The target is the UPF0235 protein H0W84_05565 from Bacteroidota, or possibly one domain of it.

Target sequence: MKRLDKNTMIPLIVKIKPGAFKDEISVDAEENWIIKIKGKSIDGEANIYLIKFLATEFDLRKSDIVLEKGLTSRFKKINVNIDQARFEKLVEKYKK

The starting design is an 83-residue minibinder: SEEEEEEEPEDEDLEELEERLVFLIKMKRELLRLRKQVPDNSPTARLYDRMIKKINKQIERAKALLARRRARNGKKGGKKQQN

The site centers on the target's strands, where nonpolar I10, P11, I13 and F75 lie among charged residues such as K15, E31 and K77, with Q84 on an adjoining helix. The binder presents two helices to it. All structures and binding effects here are computed and would need confirming by experiment. Each trial is compared with the parent, the best design up to that point.

## Trial 1: E10K

Binder E10 lies in a loop and has no lasting contact with the target. Reversing its charge leaves predicted binding unchanged. The lysine also finds no partner, which probably explains the tolerance.

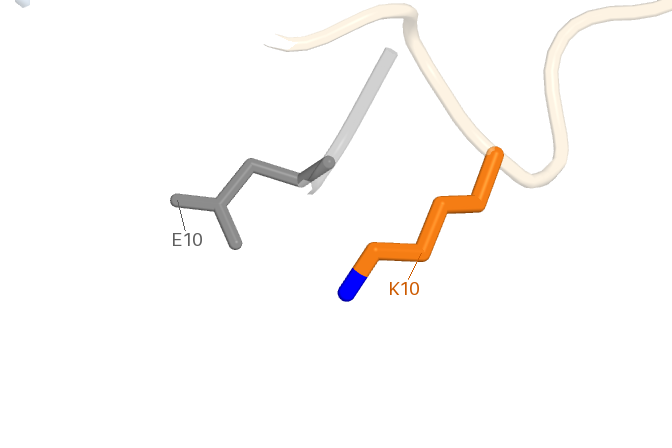
E10K, with the old binder overlaid on the new pose and no target residue near enough to draw; close-ups show old side chains in gray, new ones in orange and target residues in blue. Here and below, any dashes link polar atoms that lie close in one sampled model; only those that persist from model to model count as bonds in the text.

## Trial 2: E16S/K54E

Binder E16, in helix 1, forms salt bridges with target K15 and R74, while K54, in helix 2, pairs with target E31. The variant ranks lower and has no reliable placement on the target. Serine cannot keep the salt bridges and E54 would face another acid, so either mutation could be responsible.

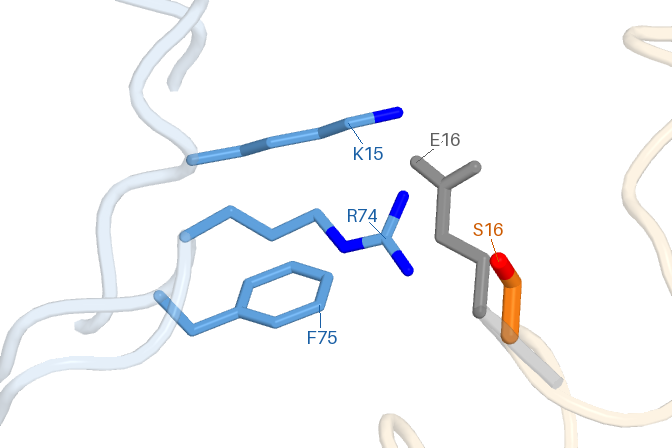
E16S, overlaid on the parent's pose, with target K15, R74 and F75.

## Trial 3: E16K/E30Q

Both glutamates are in helix 1, E16 pairing with target K15 and R74, and E30 with target K77, near the acidic E68. Computed binding goes down, and the binding mode becomes uncertain. Lysine would put positive charge beside basic residues, and glutamine gives up a salt bridge, but their effects cannot be separated.

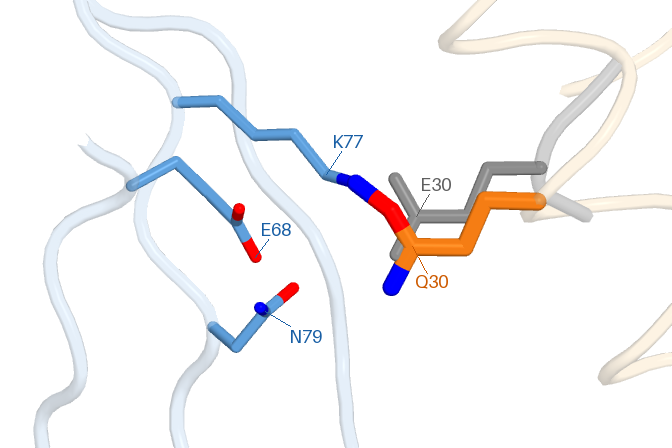
E30Q with target E68, K77 and N79.

## Trial 4: E15F

Binder E15 is in helix 1 but does not steadily touch the target. The variant ranks level with the parent. The phenylalanine makes no lasting contact either, so its nonpolar surface apparently goes unused.

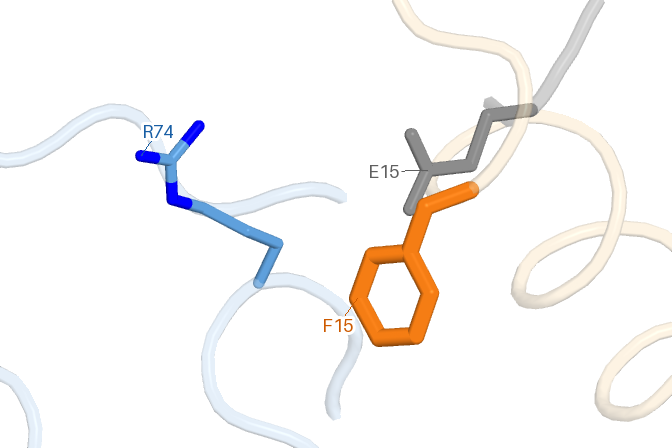
E15F with target R74.

## Trial 5: R20M/M27F/L47H

In helix 1, R20 rests against target F75, and M27 against P11, L12, I13 and K77. L47, in helix 2, touches target I10 and Q84. The predicted effect is negative, with no dependable pose. A rigid ring may fit poorly at 27, or polar histidine may disturb the packing at 47, though no single cause is isolated.

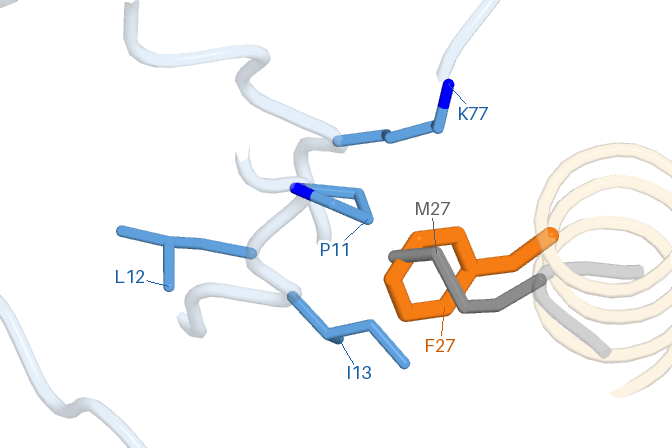
M27F with target P11, L12, I13 and K77.

## Trial 6: E6K

Binder E6 is a loop residue without a steady partner. Computed binding stays about the same. K6 also remains free, and the contacts gained and lost elsewhere have no evident net effect.

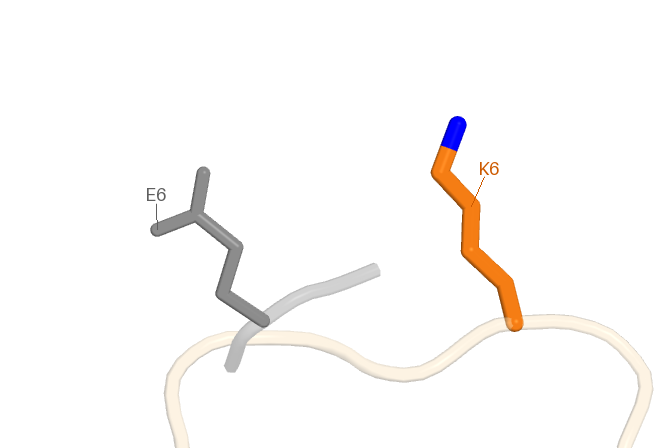
E6K, with the old binder overlaid on the new pose and no target residue in range.

## Trial 7: L14I/R20Y/M27R

In helix 1, L14 has no stable target contact, R20 touches target F75, and M27 covers the patch around P11 and I13. Predicted binding is reduced, and the binder cannot be placed with confidence. Arginine at 27 is a plausible cause, since it would bring charge onto nonpolar residues and close to target K77.

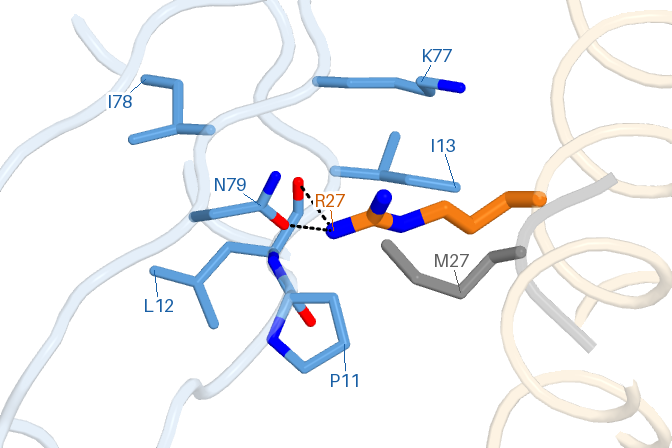
M27R with target P11, L12, I13, K77, I78 and N79.

## Trial 8: E3D/E6Q/E16T

Loop residues E3 and E6 have no regular partners, whereas E16 bridges to target K15 and R74. Predicted binding is unchanged. D3 and Q6 stay free, while T16 hydrogen-bonds to R74 and lies against target F75. These contacts may offset the lost salt bridges, so an acid at 16 appears dispensable.

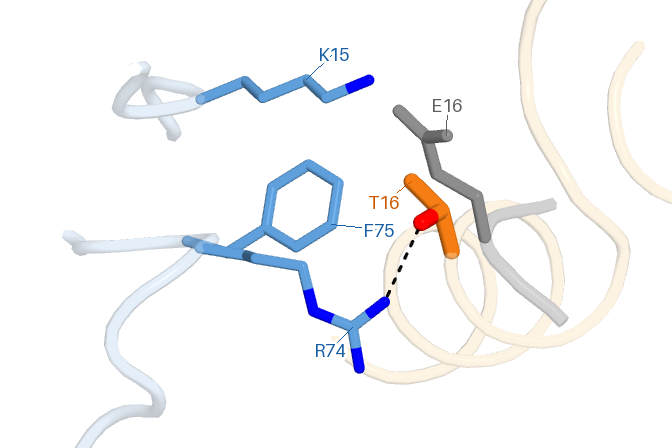
E16T with target K15, R74 and F75.

## Trial 9: E10L/L47R/R61H

Binder E10 is unengaged. In helix 2, L47 contacts target I10 and Q84, and R61 forms a salt bridge with target E30. The modelled interface deteriorates, leaving no trustworthy pose. Charge beside I10 or loss of the salt bridge could account for this.

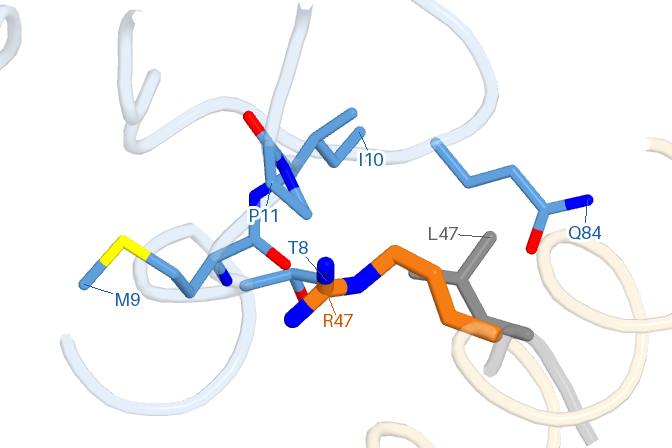
L47R, overlaid on the parent's pose, with target T8, M9, I10, P11 and Q84.

## Trial 10: E19D/M27Q

Binder E19, in helix 1, hydrogen-bonds to target S73, pairs with R74 and touches F75. M27 sits over target P11, L12, I13 and K77. This pair ranks lower, and its position on the target is unresolved. The shorter aspartate may not reach its partners, and glutamine is more polar than methionine, but neither is tested alone.

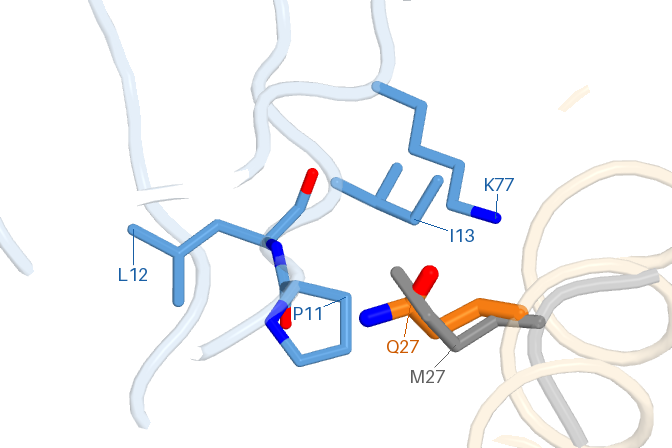
M27Q with target P11, L12, I13 and K77.

## Trial 11: L14I

Binder L14, in helix 1, makes no persistent target contact. The predicted effect is positive, and L14I is carried forward. I14 also stays off the target. Elsewhere, binder R50 trades a hydrogen bond to target Q84 for a salt bridge with E88, and R20 comes near the like-charged target K15. The R50 exchange also occurred without benefit in trial 8, so the contacts do not explain the gain.

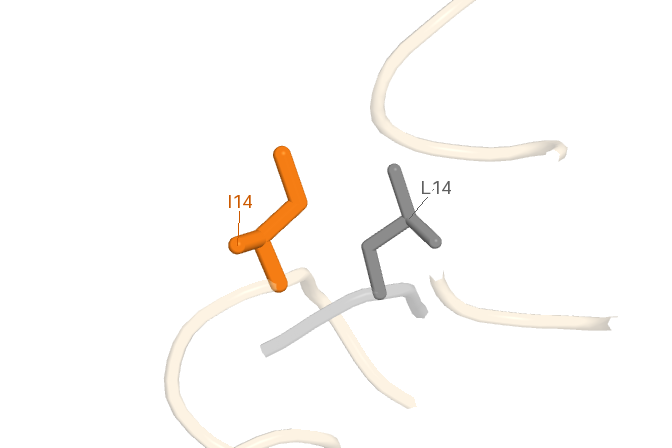
L14I, with no target residue close enough to draw.

## Trial 12: F23A/M27Q/E30D

Along helix 1, F23 touches target I13 and F75, M27 covers P11, L12, I13 and K77, and E30 pairs with K77. Computed binding goes up, making this variant the parent. A23 retains both nonpolar partners, and D30 keeps the salt bridge despite nearby target E68. Q27 lies against P11 and I13 and adds a hydrogen bond to the P11 backbone. Smaller side chains at 23 and 30 may let the helix sit so that this bond can form. Since M27Q was also in the lower-ranking trial 10, its effect may depend on the accompanying mutations.

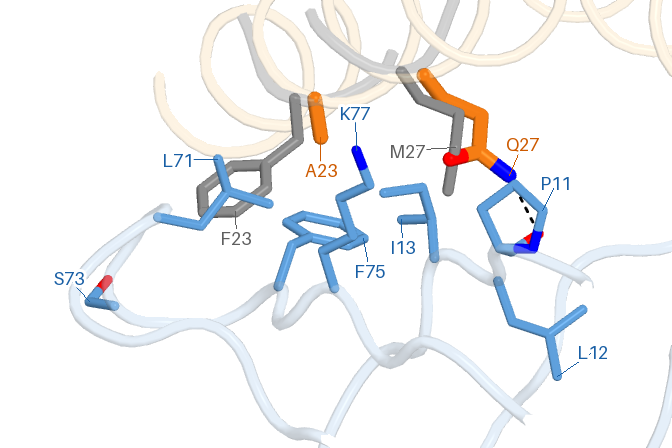
M27Q and F23A with target P11, L12, I13, L71, S73, F75 and K77.

## Trial 13: P43K/Q58L

In helix 2, P43 only grazes target Q84, while Q58 hydrogen-bonds to target N32 and the E30 backbone. Predicted binding is reduced. K43 remains marginal, L58 merely rests against E30, and binder R61 loses its packing against that residue. Leucine's inability to make the hydrogen bonds is the likelier cause, although P43K may contribute.

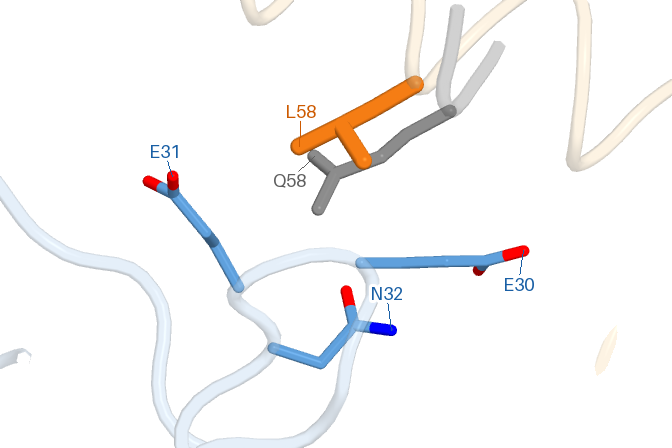
Q58L with target E30, E31 and N32.

## Trial 14: K57R

Binder K57, in helix 2, has no steady partner on the target. The predicted effect is neutral, and the parent stays. Arginine keeps the charge and likewise makes no lasting contact.

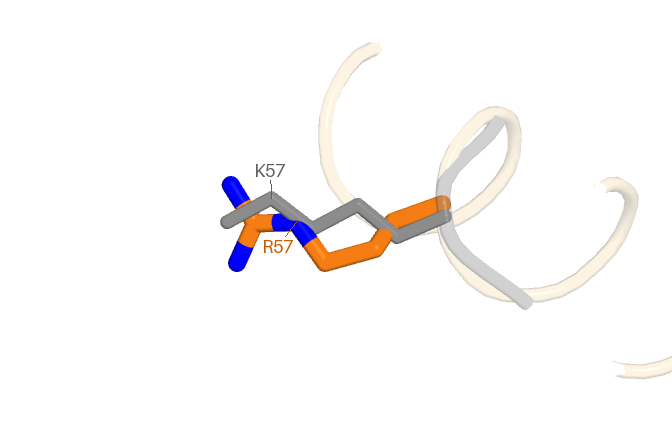
K57R, with no target residue in range.

## Trial 15: R20Y/K26S

In helix 1, R20 touches target F75 close to the positively charged K15, and K26 lies against target L71. The modelled interface improves, and both mutations are kept. Y20 contacts I13 and F75, while S26 touches target K69 and hydrogen-bonds to K77. The pose shifts, bringing binder E12 onto target F75, D30 onto P11 and L34 onto T8, while E16 loses its bridge to K15 and E19 loses packing.

Removing positive charges near target lysines and adding aromatic packing probably both help. With L14I and R20Y now accepted, M27R becomes the main suspect in trial 7.

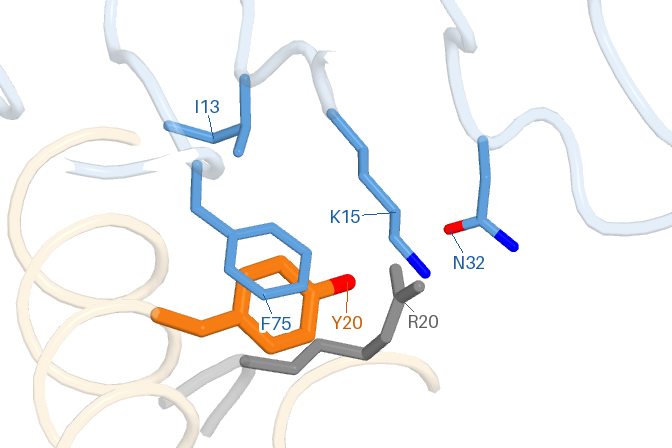
R20Y with target I13, K15, N32 and F75.

## Trial 16: K57R/A62V

Neither K57 nor A62, both in helix 2, steadily contacts the target. The variant ranks higher and becomes the parent. R57 and V62 also stay off the target, so the contacts offer no explanation. K57R alone was neutral in an earlier parent, which points tentatively to A62V or the combination.

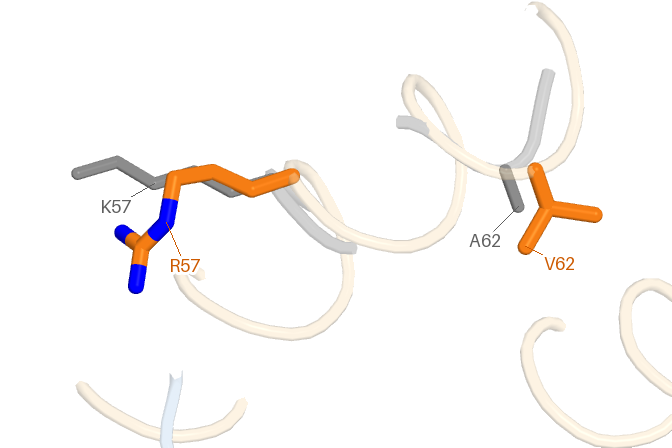
K57R and A62V, with no target residue near enough to draw.

## Trial 17: Q58N

Binder Q58, in helix 2, hydrogen-bonds to target N32. Predicted binding is unchanged, and the parent is retained. N58 preserves the bond, suggesting that the amide matters more than side-chain length.

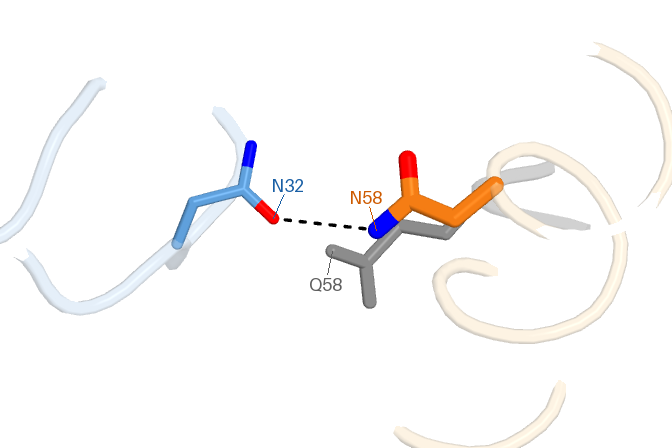
Q58N with target N32.

## Final design

The best design comes from trial 16 and carries L14I/R20Y/F23A/K26S/M27Q/E30D/K57R/A62V. Its predicted binding ranks far above that of the start, and its interface is modelled with confidence.

Final sequence: SEEEEEEEPEDEDIEELEEYLVALISQKRDLLRLRKQVPDNSPTARLYDRMIKKINRQIERVKALLARRRARNGKKGGKKQQN

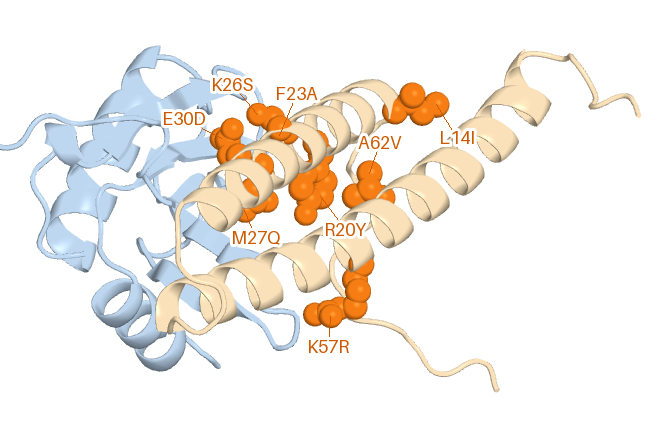
The final complex, with the target in pale blue, the binder in pale orange and side chains that differ from the start as orange spheres.

## What the predictions favor

On helix 1, the predictions favor an aromatic residue at 20 against target I13 and F75, together with small residues at 23 and 26. Glutamine at 27 bonds to the P11 backbone, and leucines at 31 and 34 cover P11. The target's basic residues are met by acids, with binder E8 at K17, E12 at K15, E16 at R74 and D30 at K77, although threonine is tolerated at 16.

On helix 2, nonpolar L47 and M51 cover target F87, with M51 also reaching I10. Basic R50, K54 and R61 face target E88, E31 and E30, and an amide at 58 bonds to N32.

The predictions argue against positive charge at 16, 20 or 27, phenylalanine at 27, histidine or arginine at 47, an acid at 54 and leucine at 58. These cautions, like the side chains favored at 20, 23, 26 and 27, rest on combined mutations and remain inferences.